The target is a putative 3-methyladenine DNA glycosylase from Archaea.

Target sequence: MSAYRLDRGFYDRDTVELAKLLLGKVLCVRRGDIVMSCRIVETEAYVKNDKANHAYKGMTRRNKSMFGPPGTLYVYIVHTHYCMNVVRGGGEAVLLRAAEPLANVVGRLDGPGRLCRALGVDRSFDGEDLCVSERVWLWDDGYRFAKIAVTRRIGVTADAHRLLRFYIAGSPHVSRKNVPVRRLLDA

Starting minibinder sequence: DKEKNEAIIAKAKEVIAELKAQKTRKERRAVFKKHPKAFLAFIAMMREHPKNPAGQKAQYELIILIGRM

Folding the sequences together gives this model.
Amino acid sequence: MSAYRLDRGFYDRDTVELAKLLLGKVLCVRRGDIVMSCRIVETEAYVKNDKANHAYKGMTRRNKSMFGPPGTLYVYIVHTHYCMNVVRGGGEAVLLRAAEPLANVVGRLDGPGRLCRALGVDRSFDGEDLCVSERVWLWDDGYRFAKIAVTRRIGVTADAHRLLRFYIAGSPHVSRKNVPVRRLLDA
Amino acid sequence: DKEKNEAIIAKAKEVIAELKAQKTRKERRAVFKKHPKAFLAFIAMMREHPKNPAGQKAQYELIILIGRM
């Protein structure tokens, strides 16, 4: 494991595997002269043939970033909150749901809207390329953990049975702890 | 232990300086590949000693350089 920026090859893989591999990675966001960093602890996968996926019915003006290259950032608004997703491409992406604060973070990171708010991520980040952007990037600092908890997704009504929410088991930084764990996977 | 940590930080600073001297992303990635264990040792040391001031400075510079790869 090398301590450097995640590249295109990291993102260009099965979306469910990407959701699991993003756990423990460090997310960095630049705001002016300050770089904030946090460790991803909770993700959700959105795949093809998934009625909960924004791209279920294909590309629209709103979701076109989901069809960009692997490693594109897709940022959308739900009511008054932004959510950010790491795009796999072809209408598939991974929602970043929660993180552990590392450096220069003020505020809560235990929910996808809270994560964006604390990091200052808004619509201007939509379409950023995580492989080259100097505003937002991901890297692997060699952090290891034992188990991945697998549950159903939070707040999803269509295809709600699918086990596509992943988090670092035992992390105190996850957004919701009251959903039954269906599997524990080795990380 | 204190001397070991200082040596780890010093090695990380040397690699950081080499990274800063490069003009392209390809060149920076090549420098990183030459020193695979130096940054892993530094990162591990910083997990144990997160408030080390020299280490904090080096870590911040490293994060910025990672964003330019």

All structures and binding changes here are computed predictions for each variant, not measurements.

Problem. If the binder adopts F39P, is it worth keeping?

Solution. No, predicted binding declines sharply. Binder Phe39, in helix 2, only grazes target Ala3, yet with proline no reliable complex emerges. Proline lacks a backbone NH and probably disturbs the helix.

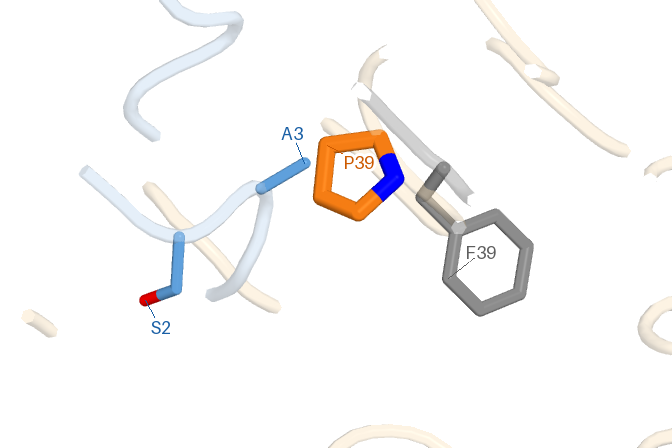
F39P overlaid on the earlier pose near target Ser2 and Ala3, with the old side chain gray, the new one orange and target residues blue. The close-ups each come from a single predicted structure, whose polar contacts are dashed; some don't hold up in repeat predictions, and the text doesn't count them.

Problem. Does I63L strengthen binding?

Solution. Yes, greatly, in the prediction. In binder helix 3, Ile63 touches target Trp139 and makes a backbone hydrogen bond to Trp137; Leu63 rests against target Val35 and Trp139. Branching farther from the backbone may fit these hydrophobic strand residues better. The binder shifts, its Arg25 leaving target Val132 and its Arg29 pairing with target Asp7. This becomes the working design.

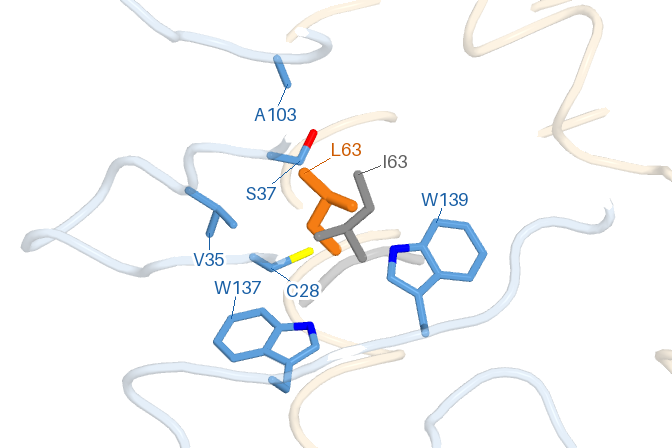
I63L beside target Val35, Trp137 and Trp139.

Problem. Is Q59N/I66D expected to keep, gain or lose binding?

Solution. It is likely to lose a great deal. Binder Gln59 lies against target Ala103, and binder Ile66 against target Tyr4, Arg5 and Trp139; the variant has no dependable pose. Burying aspartate beside aromatic rings may be costly, though neither mutation is isolated.

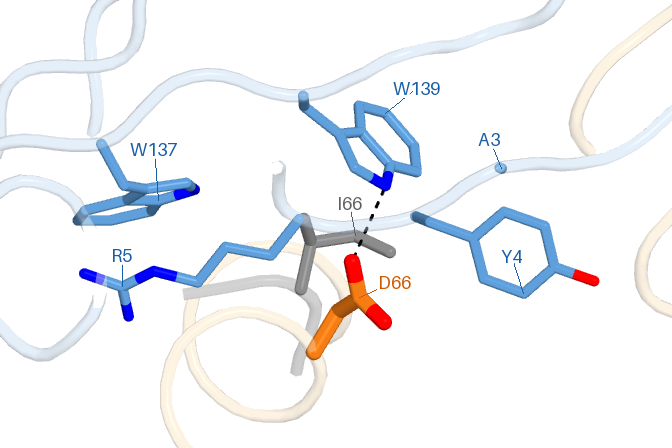
I66D near target Tyr4, Arg5 and Trp139.

Problem. Predict the consequence of Y60K/L63W for target engagement.

Solution. Engagement is predicted to be much weaker. Binder Tyr60 hydrogen-bonds to target Arg30 and, like binder Leu63, touches target Val35. The variant cannot be placed with confidence. Lysine may be repelled by that arginine, and tryptophan may be too bulky.

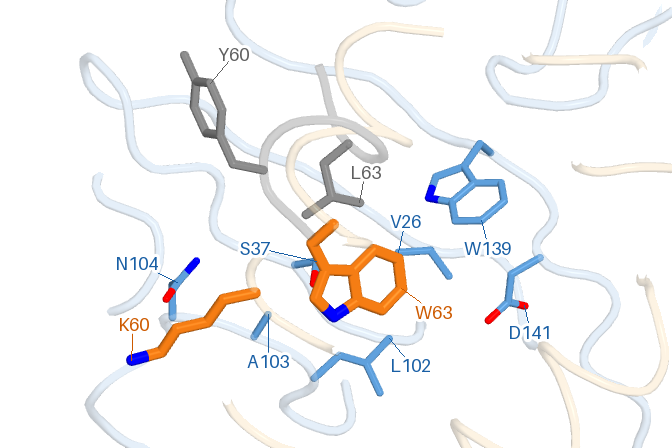
Y60K/L63W with target Ser37, Asn104 and Trp139.

Problem. Would R29K/R68Q be worth adopting?

Solution. No, modelled binding falls steeply. Binder residue 29 trades its salt bridge with target Asp7 for contact with Ala3. Binder Gln68 removes a positive charge near target Arg30, but binder Tyr60 loses its hydrogen bond there. The lost bonds may outweigh any relief from repulsion.

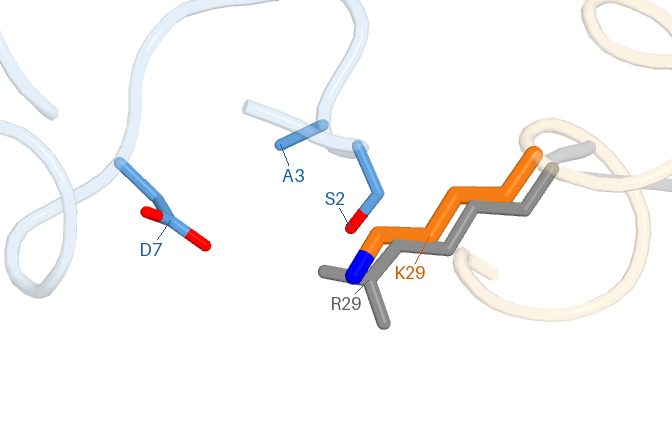
R29K near target Ser2, Ala3 and Asp7.

Problem. Does H35N strengthen the binder's hold?

Solution. No, predicted binding gets much weaker. Binder His35 makes a backbone hydrogen bond to target Tyr4, while Asn35 keeps no lasting contact, which may loosen the grip on the target's N-terminal loop.

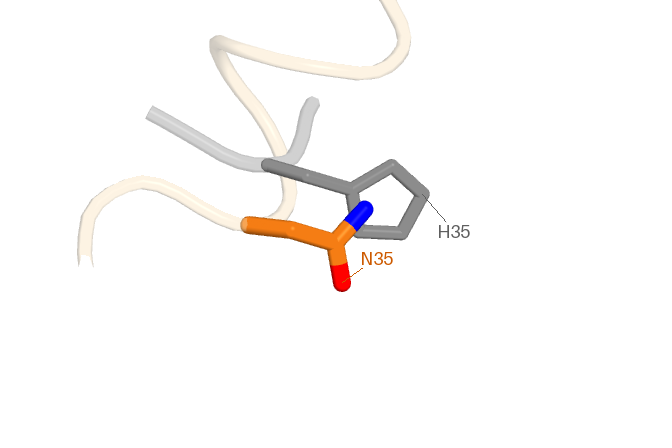
H35N, with no target residue close enough to draw.

Problem. Should we expect R25Q/Y60R to keep, gain or lose binding?

Solution. Expect a large loss. Binder Arg25 pairs with target Asp7, and binder Tyr60 bonds to target Arg30; replacing both leaves no convincing complex. A positive residue 60 again may be unwelcome, though removing the salt bridge could also matter.

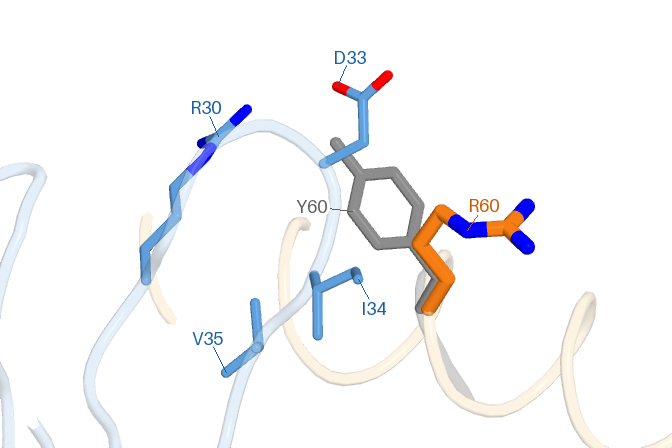
Y60R beside target Arg30, Asp33 and Val35.

Problem. What does I64M do to target engagement?

Solution. It is predicted to weaken it. Binder Met64 touches target Arg30 and Val35 just as isoleucine does, but binder Tyr60 loses its bond to that arginine. The longer side chain may unsettle its neighbors.

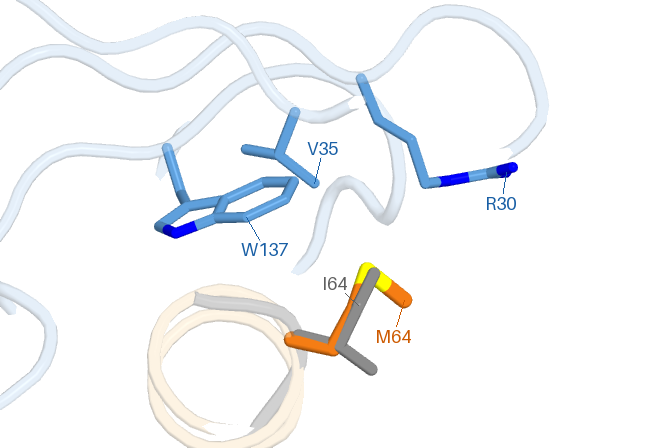
I64M with target Arg30, Val35 and Trp137.

Problem. If R29V is adopted, is it worth keeping?

Solution. No, computed binding declines. Binder Val29 contacts target Tyr4 but cannot form arginine's salt bridge with target Asp7, which seems useful in this pose.

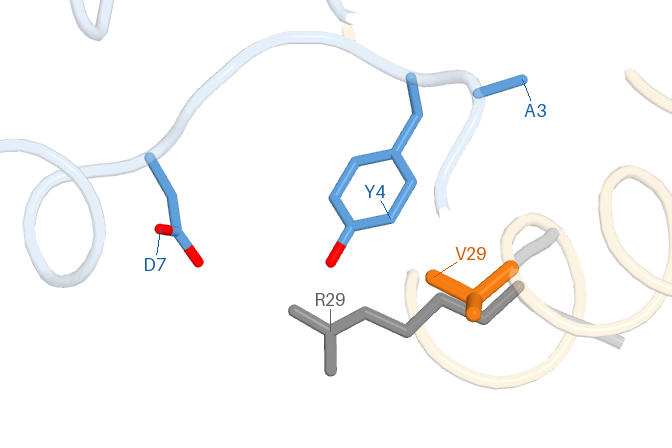
R29V near target Ala3, Tyr4 and Asp7.

Problem. Does I43A/Y60N strengthen binding?

Solution. Yes, predicted binding improves. Binder Asn60 replaces tyrosine's bond to target Arg30 with hydrogen bonds to the target backbone at Asp33 and Val35, a job suited to a small amide. Binder Ala43 gives up target Leu102 and Trp139 but keeps Asp141. As the pose shifts, binder Arg29 leaves target Asp7, while binder Arg25 bonds to target Val132 and Glu134. Neither mutation can be credited alone, and both enter the working design.

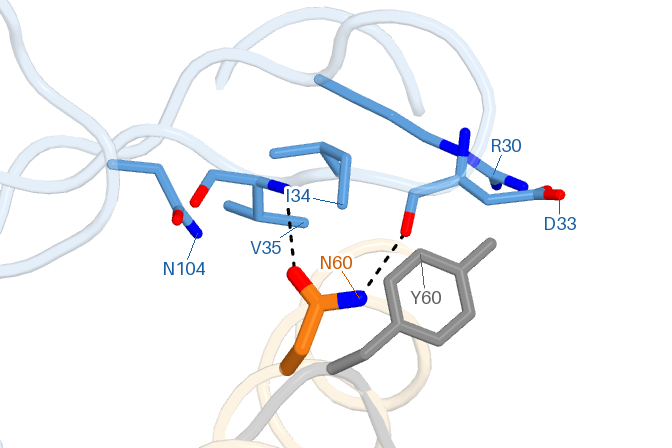
Y60N beside target Arg30, Asp33 and Val35.

Problem. Is I66M/G67F likely to keep, gain or lose binding?

Solution. A heavy loss is expected. Binder residue 66 moves from target Arg5 and Trp139 to Tyr4. Binder Phe67 exchanges glycine's backbone bond to target Arg5 for contact with Arg30, Glu134 and Trp137. The ring may crowd out binder Arg25, which loses its bonds to target Val132 and Glu134.

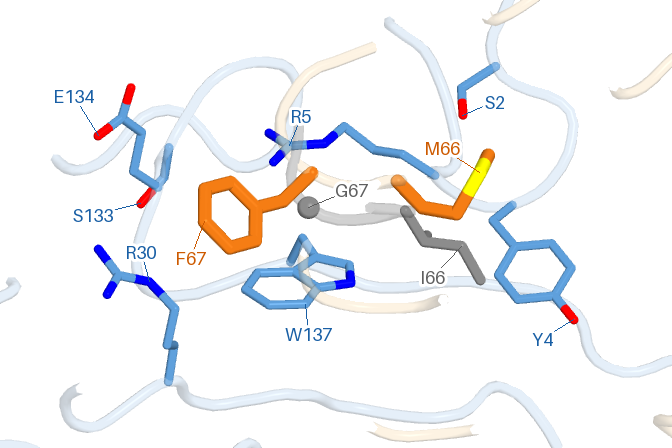
I66M/G67F among target Tyr4, Arg5, Arg30, Glu134 and Trp137.

Problem. Predict how R47E/L63V affects engagement.

Solution. Modelled engagement is far weaker. Binder Arg47 forms a salt bridge and a hydrogen bond with target Asp141, and binder Leu63 covers target Val35 and Trp139. The variant finds no trustworthy pose. Glutamate may repel the aspartate, and valine may fall short of the hydrophobic patch.

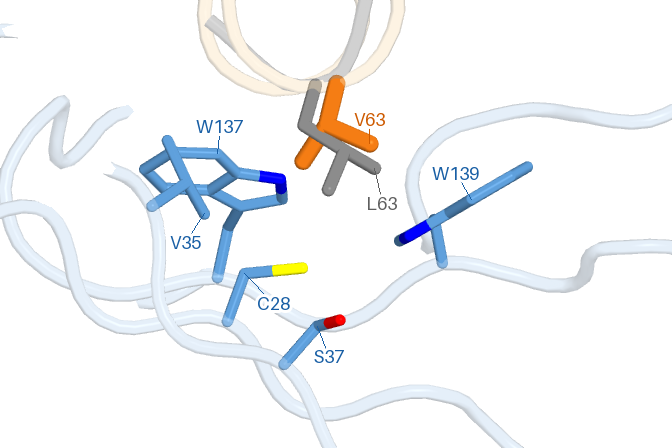
L63V near target Val35, Trp137 and Trp139.

Problem. Would R25K/G67L be worth carrying forward?

Solution. No, predicted binding drops sharply. Binder Lys25 keeps none of arginine's hold on target Val132 and Glu134, while binder Leu67 swaps the bond to target Arg5 for contact with Arg30, Glu134 and Trp137. The pose moves, and binder Arg47 loses its salt bridge to target Asp141. Either mutation could be responsible.

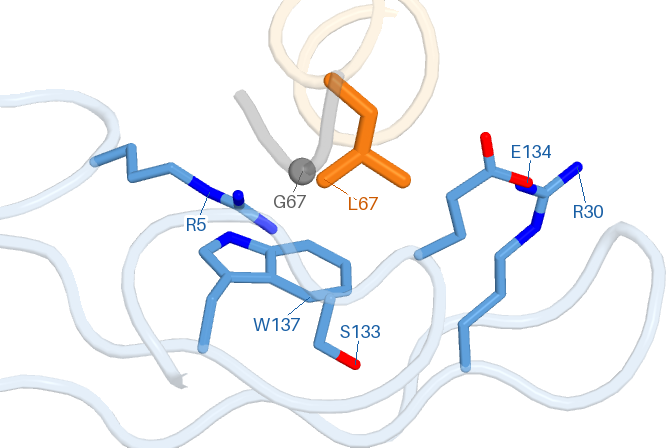
G67L with target Arg5, Arg30, Glu134 and Trp137.

Problem. Does K33Y/N60Q strengthen binding?

Solution. No, computed binding stays about the same. Binder Tyr33 merely brushes target Met1 and Ser2, where lysine has no stable contact. Binder Gln60 keeps the bond to target Val35 and trades Asp33 for Asn104, apparently an even exchange. The working design is unchanged.

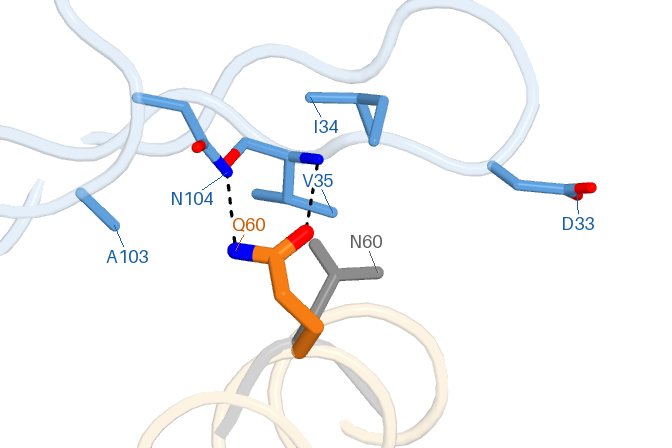
N60Q beside target Asp33, Val35 and Asn104.

Problem. Is P36N/F39I expected to keep, gain or lose binding?

Solution. It is expected to gain. Binder Pro36 makes a backbone bond to target Tyr4; Asn36 instead nestles against target Ser2 and Ala3, bonding to the latter's backbone. Binder residue 39 leaves target Tyr4 and only skims Ala3 and Trp139, both of which binder Phe32 now reaches. The pair may seat helix 2 more snugly, and both join the working design.

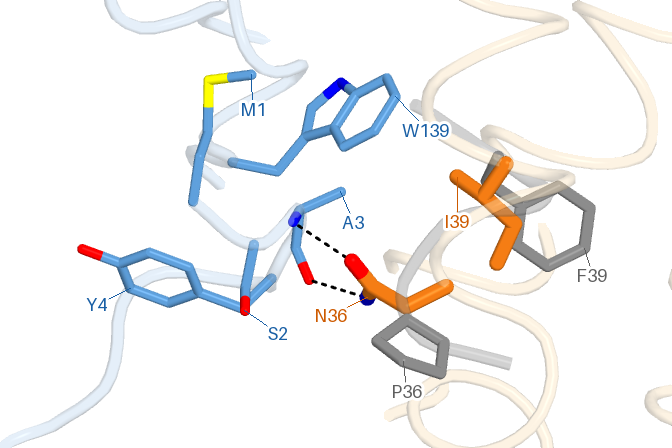
P36N/F39I near target Ser2, Ala3, Tyr4 and Trp139.

Problem. Predict the consequence of G67Y for engagement.

Solution. Much weaker engagement is predicted. Binder Tyr67 retains the backbone bond to target Arg5 and adds contact with Arg30, Glu134 and Trp137, but binder Arg25 loses target Val132 and Glu134. This lone mutation suggests that bulk at 67 displaces the arginine, consistent with the phenylalanine and leucine variants.

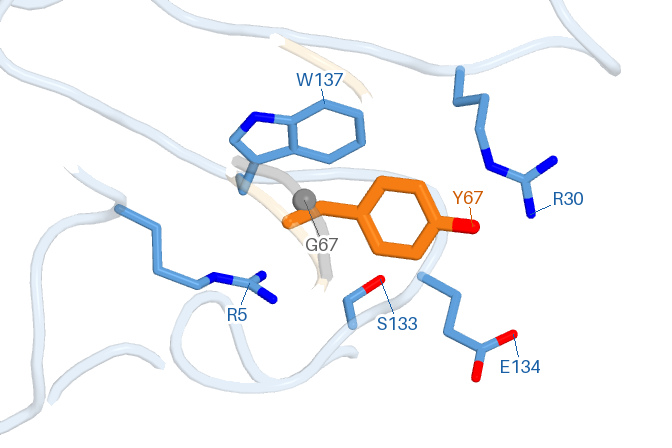
G67Y among target Arg5, Arg30, Glu134 and Trp137.

Problem. If N60D is adopted, is it worth keeping?

Solution. Not especially; predicted binding barely changes. Binder Asp60 bonds to target Asn104 instead of the Asp33 and Val35 backbone. A new salt bridge from binder Arg68 to target Glu134 may compensate. The working design keeps Asn60.

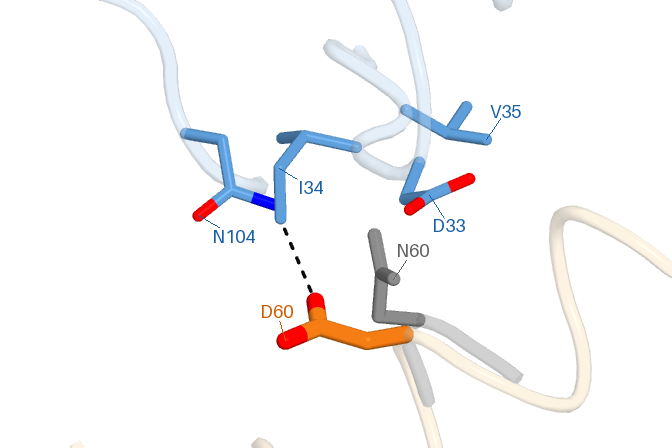
N60D with target Asp33, Val35 and Asn104.

Problem. Does L40K/L63M strengthen binding?

Solution. No, modelled binding gets weaker. Binder residue 40 turns from target Ser2 and Ala3 toward Tyr4, Asp141 and Gly142, while binder Met63 keeps leucine's partners. Binder Phe32 and Asn36 both lose their packing against target Ala3, so a looser fit on that loop may contribute.

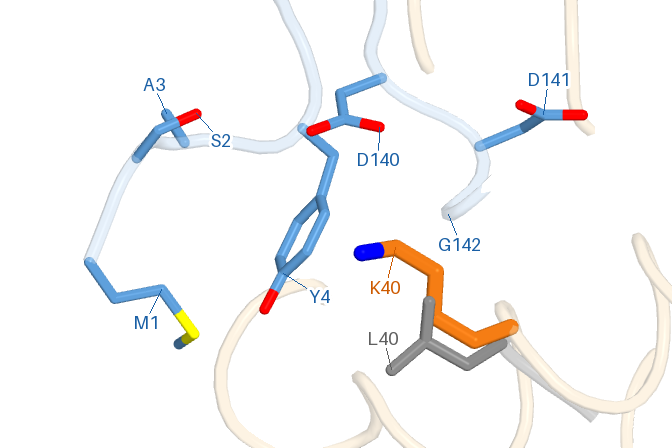
L40K near target Ser2, Ala3, Tyr4 and Asp141.

The best design carries P36N/F39I/I43A/Y60N/I63L and is predicted to bind far better than the start, with a confidently modelled interface.

Its sequence: DKEKNEAIIAKAKEVIAELKAQKTRKERRAVFKKHNKAILAFAAMMREHPKNPAGQKAQNELLILIGRM

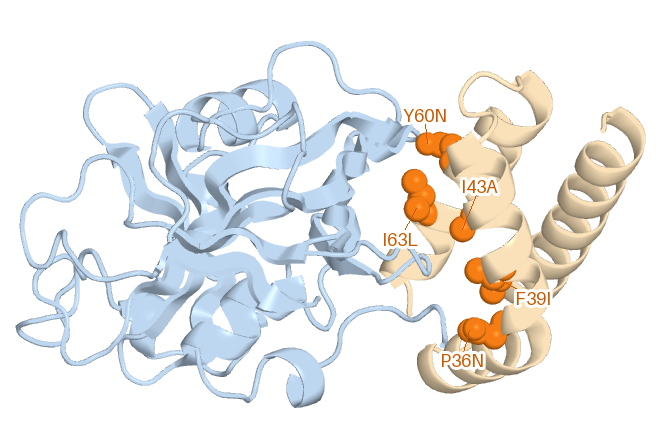
The final complex, with the target pale blue, the binder pale orange and side chains that differ from the start as orange spheres.

What does this target want from a binder? On helix 3, the predictions favor hydrophobic Leu63, Ile64 and Ile66 over target Val35 and Trp139. Binder position 60 accepts asparagine, glutamine or aspartate as a hydrogen-bonding partner, and position 67 does best as glycine. On helix 2, they favor Phe32, Asn36 and Leu40 along the target's N-terminal loop, with binder His35 retained. Binder Arg25 supplies a salt bridge to target Glu134, and binder Arg47 another to target Asp141, which the binder's small Ala43 also touches.

The predictions disfavor proline at binder position 39, methionine at 64 and bulk at 67, even when that bulk adds contacts. Less certainly, because these mutations come in pairs, they also argue against positive charge at 40 or 60, negative charge at 47 or 66, and tryptophan, valine or methionine at 63.